# Shaping a minibinder against a CheX-like domain

The target is a chemotaxis phosphatase CheX-like domain-containing protein from Methylococcales.

Target sequence: MISEEAQSSFAHIFKSAVTTNFCDYYNAMCEIDVIDDHKEITETEFSVLTITSTSFRFLTLLHFDTNESTIKYFANGSITDQEHENDNDAFLDQILEFCNLACGAMNRHLNDHYTYSGMSTPYVLTRPCLDFITDLNPGYIKHYRITINPSLILHATLCVCNFGNVDFSIDKSKADEITGELQML

The starting binder has 68 residues: GVPYIRLDDLSVKRQRYYLIAIPRLFDEHPLTPEEMVRVVDKAIEELEGGDVSSAEEVYEKMKEIANR

Backbone model:
Amino acid sequence: MISEEAQSSFAHIFKSAVTTNFCDYYNAMCEIDVIDDHKEITETEFSVLTITSTSFRFLTLLHFDTNESTIKYFANGSITDQEHENDNDAFLDQILEFCNLACGAMNRHLNDHYTYSGMSTPYVLTRPCLDFITDLNPGYIKHYRITINPSLILHATLCVCNFGNVDFSIDKSKADEITGELQML
Amino acid sequence: GVPYIRLDDLSVKRQRYYLIAIPRLFDEHPLTPEEMVRVVDKAIEELEGGDVSSAEEVYEKMKEIANR
């Protein structure tokens, strides 16, 4: 069982890493929202990075399409000619580098909170494999929409597979910045 | 760039084996990407049909192969 405090801590660590490594690096504003239904996730591929400790496996999935706006964003606007826009290997190198940086940041945060962890090499799978994520018997799954400068939308999935009870907490002041959700009533 | 493994050209069946394996085998049996390919291929061959095997059966087969 993963405690509510641990779930909040995983979510905060994820949001902080995405904000820093996908958005602040480019001086871009970003919003990260929980989505209730993975049907919104229509991107054709995703990268997977795994952080593993003795207590859990923490998977971060970044969903992406090879499209002009995504390529331009990760190339920092420098890939504008047709030859560069059609180079899927250069695009993939860029997005996976930022996935690796974000996951490295998450790994460092997790090591601060009483759990040894190691990080896998990233790998790329096709969208139908998302339907198999339940094969991992996760204790926690959350899907996110990442809105960057309103012009770019990415999706991510957090999947935590616990080996027993997982309980830890982090600085709540950072957790309070998480959502930007409208508070009704 | 950063090292990474492209699996998106593989069948969904093979991709499922990697999805199951990498989170568990990396930590217990550190394998190179090349060794991981061999373990997955052998597990698929030995489990025949792959799609009907449970995730635990797939993992235990790959763990056994990795220890040979």

The site centres on the target's strand Y123–T126 and the loop before it, M119–P122. Helices flank it, carrying target L92 and L96 in one patch and F132, I133 and D135 in another. The binder pairs its N-terminal loop with the strand and lays helix 1 across the F132 patch.

All structures and binding changes here are computational predictions, unconfirmed by measurement. Each trial makes substitutions in the baseline, the best binder so far.

## The N-terminal loop and helix 1

Trial 1. Carrying Y4→S, D8→R and Q15→M, the binder is predicted to bind worse than the baseline. In the loop, S4 keeps target P122 but cannot reach the L92 and L96 that tyrosine covers, and R8 loses the backbone hydrogen bond to target V124. On helix 1, M15 lacks the amide that hydrogen-bonds to target T126. Any of these losses could contribute.

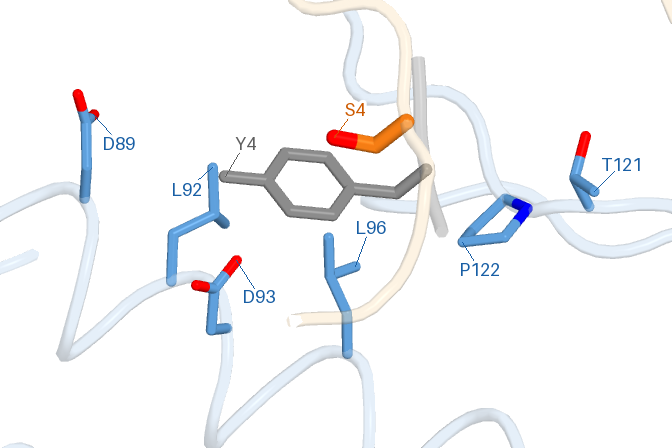
Y4→S near target L92, L96 and P122, with the old side chain gray, the new one orange and target residues blue. These views use one predicted model apiece and draw its polar contacts as dashes; some don't hold up in repeat predictions, and the text doesn't count them.

Trial 2. The predicted effect of D8→W, Q15→M and I22→Y is a large drop in binding. No reliable complex emerges, so we cannot inspect new contacts. The original residues touch target V124, T126 and Y123 respectively, so added bulk or lost hydrogen bonds may upset the fit along the strand.

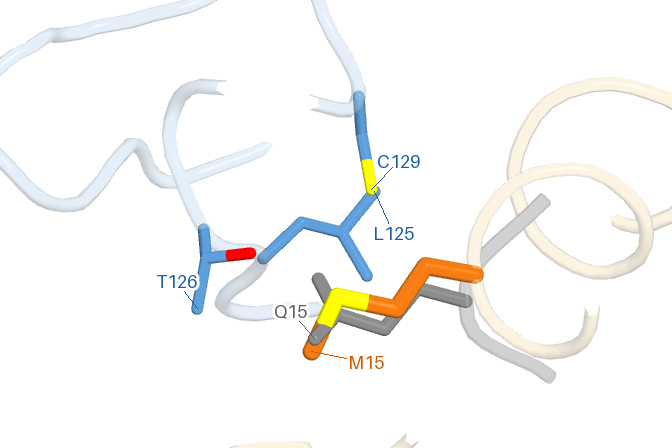
Q15→M beside target L125, T126 and C129.

Trial 3. When it comes to R6→P, I20→M and F26→I, predicted binding gets worse. Proline gives up R6's salt bridge with target D89 and its contact with target L92, and it also constrains the loop's backbone. Helix 1 changes less: position 20 still only grazes the target, and I26 keeps target S120. Position 6 is the likeliest cause, though it is not tested alone.

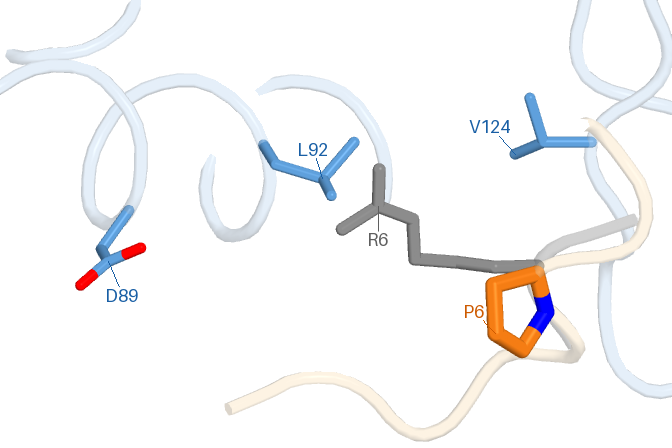
R6→P with target D89, L92 and V124.

Trial 4. Versus the baseline, the variant with L19→E, F26→Y and A55→R is expected to bind far worse. Its placement is uncertain. In the baseline, L19 nestles among target L125, F132 and I133, where burying a carboxylate would probably be costly. F26 meets target S120 and A55, on helix 3, meets target D135, so those substitutions may matter too.

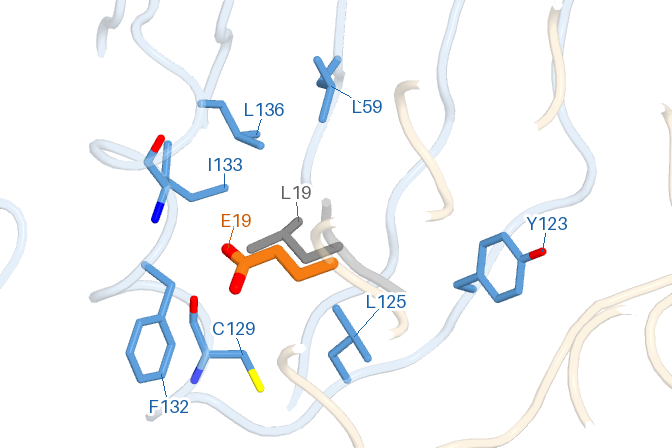
L19→E among target Y123, L125, F132 and I133.

Trial 5. With V2→I and L7→I applied, predicted binding is reduced. I2 adds contacts with target L96 and P122. I7, however, keeps only target L125, losing target Y123 and the backbone hydrogen bond to target V124. Branching next to the backbone may suit this paired segment poorly.

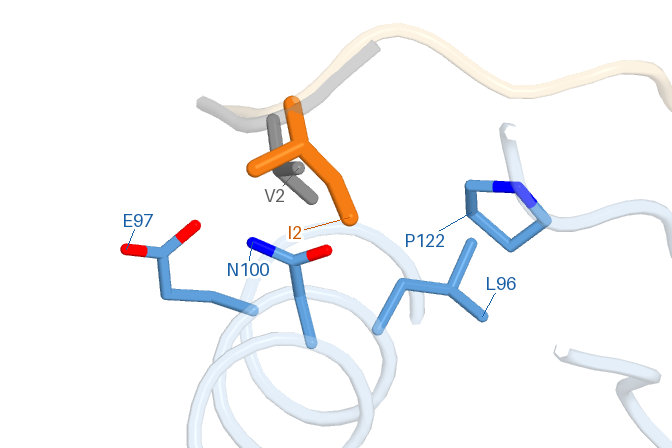
V2→I beside target L96, E97, N100 and P122.

Trial 6. Carrying I5→L and P23→A, the binder is predicted to bind much like the baseline. L5 preserves the backbone pairing but lets go of target T121. On helix 1, A23 forms a backbone hydrogen bond to target R57, while L19 slips from target L125 and I133. Gains and losses may cancel, and the starting design remains the baseline.

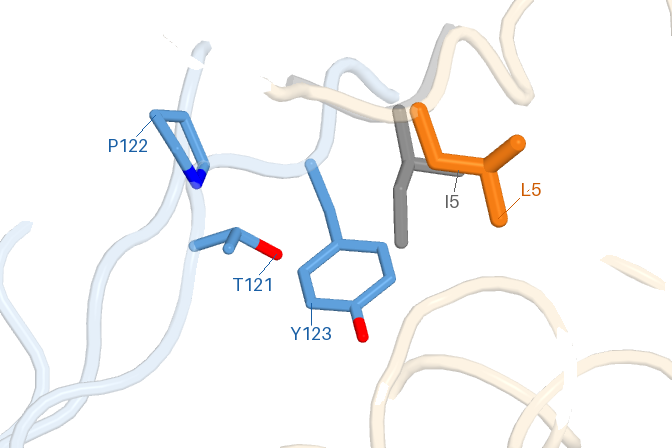
I5→L against target T121, P122 and Y123.

Trial 7. The computed effect of P3→Q, L7→M and I20→P is much weaker binding. There is no dependable bound structure to read. P3 and I20 originally only brush the target, but proline at 20 could distort helix 1 next to L19. Methionine may also fit target Y123 and L125 less well than L7 does.

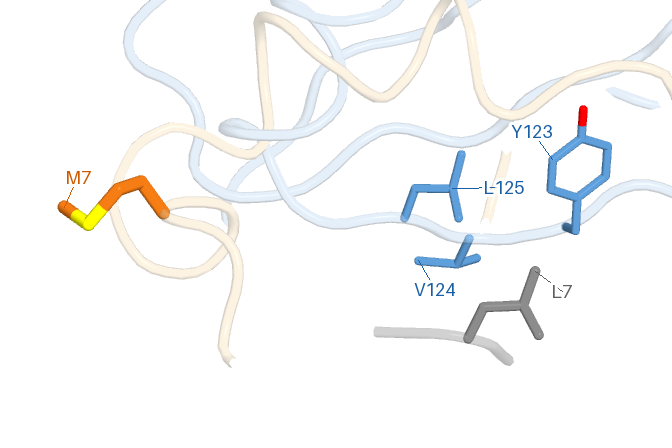
L7→M near target Y123, V124 and L125, with the variant overlaid on the earlier design's pose.

## Around the target's E45, R57 and Y123

Trial 8. When it comes to D8→S, P23→A and A66→L, predicted binding gets better. D8 holds a negative charge near target E45, whereas S8 hydrogen-bonds to it. A23 again bonds to target R57 through its backbone, and binder R24 no longer crowds that like charge. L66, on helix 3, makes no lasting contact.

Since A23 appeared in a neutral trial, S8 is a plausible contributor. Removing the charge is no guarantee, however: the bulkier R8 and W8 both belonged to losing variants. All three substitutions enter the baseline.

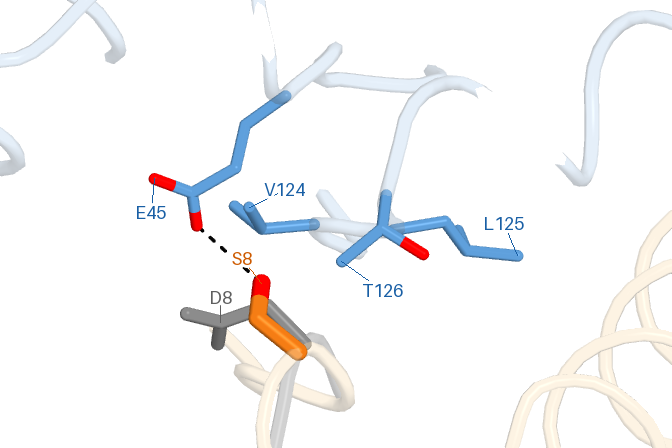
D8→S with target E45, V124, L125 and T126.

Trial 9. Versus the baseline, the variant with I22→K and M62→L is expected to bind better. K22 rests on target Y123 as isoleucine does, and position 62, on helix 3, has no stable target contact either way. Binder Y18 and L19 now touch target Y123, and binder I20 reaches target D135. Helix 1 may have settled differently, but the substituted residues' own contacts do not explain the gain. Both substitutions are kept.

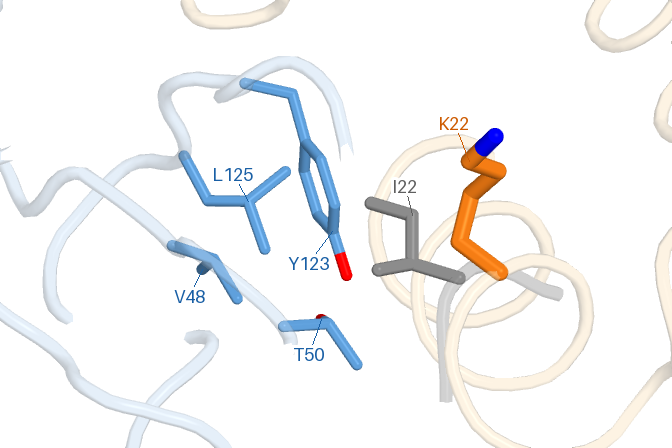
I22→K near target V48, T50, Y123 and L125.

Trial 10. With Y4→L, R16→V and A23→Y applied, predicted binding is greatly reduced. L4 loses target L96 and P122, and nearby binder V2 sheds contacts too. V16 still touches target F132 but cannot form the salt bridge to target D135. Y23 reaches target C161 and F163, apparently without making up the difference.

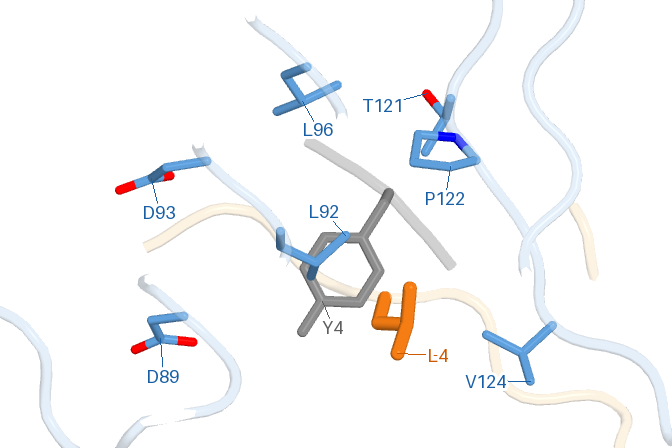
Y4→L among target L92, L96, P122 and V124.

## The target's M119–P122 loop and F132 patch

Trial 11. Carrying K22→I, M36→Q and D41→N, the binder is predicted to bind better than the baseline. On helix 2, M36 has no lasting target contact, but Q36 lies against target S120 and T121 and hydrogen-bonds to the latter's backbone. Binder P3 and I5 also gain contacts with target T121. The restored I22 keeps target Y123, and position 41 stays out of the interface. The new foothold at 36 is the most visible explanation, and all three substitutions carry forward.

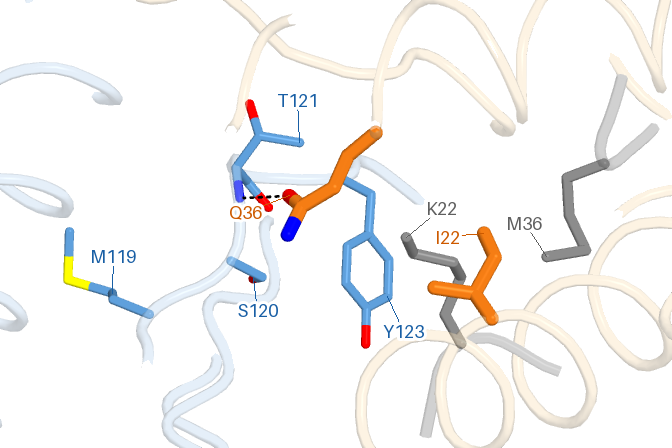
K22→I and M36→Q with target M119, S120, T121 and Y123.

Trial 12. The modelled effect of L19→V and F26→S is a large loss of binding. V19 trades target I133 for target Y123 and L125, while S26 leaves target S120 and only skims target T52. Binder V12 also loses target F132. Shrinking both hydrophobic side chains probably loosens helix 1.

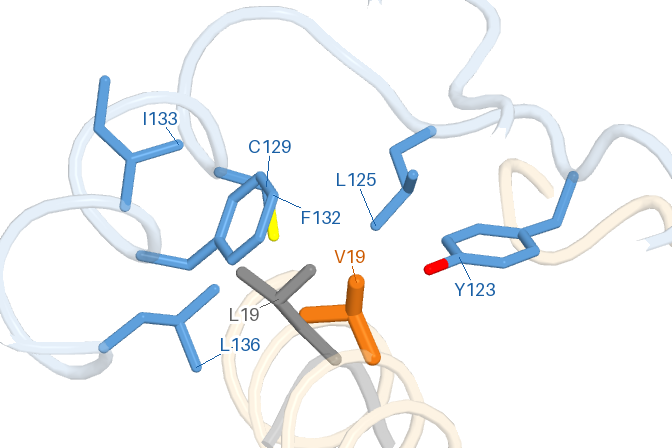
L19→V among target Y123, L125, F132 and I133.

Trial 13. When it comes to P3→Q, I22→F and Q36→L, predicted binding stays about where it was. Q3 retains the backbone hydrogen bond to target T121, and F22 touches target S120 as well as Y123. L36 covers target S120 and T121 without glutamine's hydrogen bond, so that bond may be dispensable or offset by other gains. The baseline is unchanged.

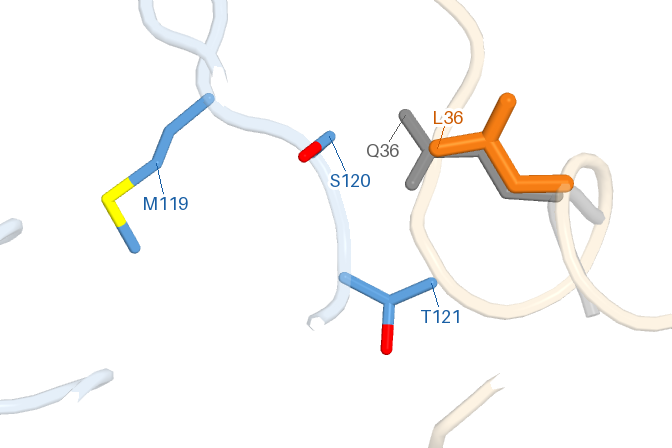
Q36→L beside target M119, S120 and T121.

Trial 14. Versus the baseline, the variant with I5→L, Q15→T and P33→H is expected to bind worse. L5 keeps isoleucine's contacts. On helix 2, where P33 hardly reaches the target, H33 hydrogen-bonds to the backbone of target M119 and S120. The shorter T15, though, loses the hydrogen bonds to target T126, which may outweigh that gain.

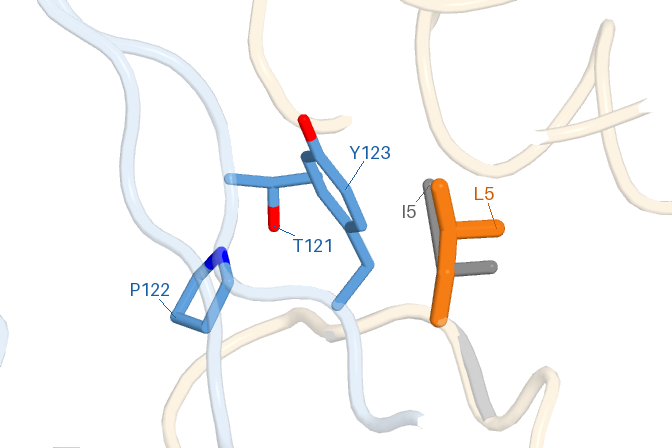
I5→L alongside target T121, P122 and Y123.

Trial 15. With Y17→D, L19→F and I20→E applied, computed binding is reduced. F19 keeps target F132 and I133 and extends to target L59, Y123 and L125, while position 17 remains out of contact. E20 loses isoleucine's contact with target D135, perhaps through charge repulsion. Broader packing at 19 does not rescue this combination.

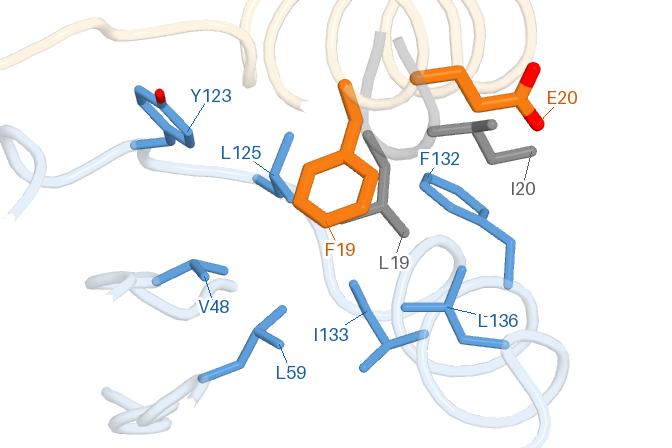
L19→F and I20→E near target L59, Y123, L125, F132, I133 and L136.

## The whole interface

The best design comes from trial 11 and is predicted to bind far better than the start, with a confidently modelled interface. It carries D8→S, P23→A, M36→Q, D41→N, M62→L and A66→L, and position 22 is back to isoleucine.

Final sequence: GVPYIRLSDLSVKRQRYYLIAIARLFDEHPLTPEEQVRVVNKAIEELEGGDVSSAEEVYEKLKEILNR

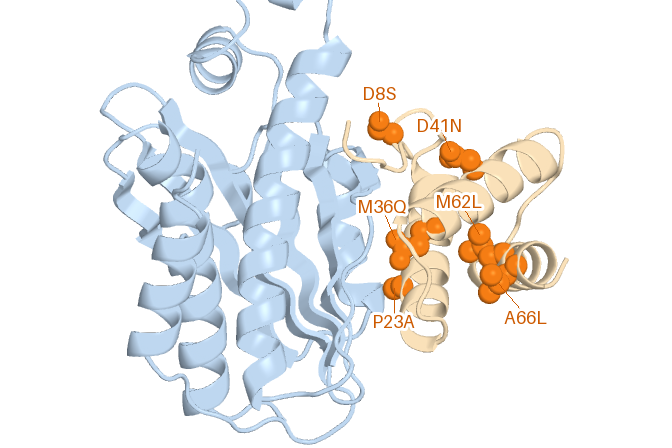
The final complex, with the target pale blue, the binder pale orange and side chains that differ from the start as orange spheres.

Because substitutions always came in groups, preferences at single positions are inferences. The predictions favor a binder loop whose backbone pairs with target P122 and V124 through positions 5, 7 and 8. That loop does best with tyrosine at 4, isoleucine or leucine at 5, arginine at 6, leucine at 7, and a small, neutral hydrogen-bonding residue at 8 facing target E45.

On helix 1, they favor glutamine at 15 for target T126, arginine at 16 for target D135, leucine at 19 for target F132 and I133, a small residue at 23 and phenylalanine at 26. Position 22 accepts varied side chains that lie against target Y123. On helix 2, glutamine or leucine at 36 can cover target S120 and T121.

The predictions disfavor proline at 6 or 20, acidic residues at 19 or 20, smaller side chains at 4, 19 or 26, and changes that sacrifice hydrogen bonds to the target's strand.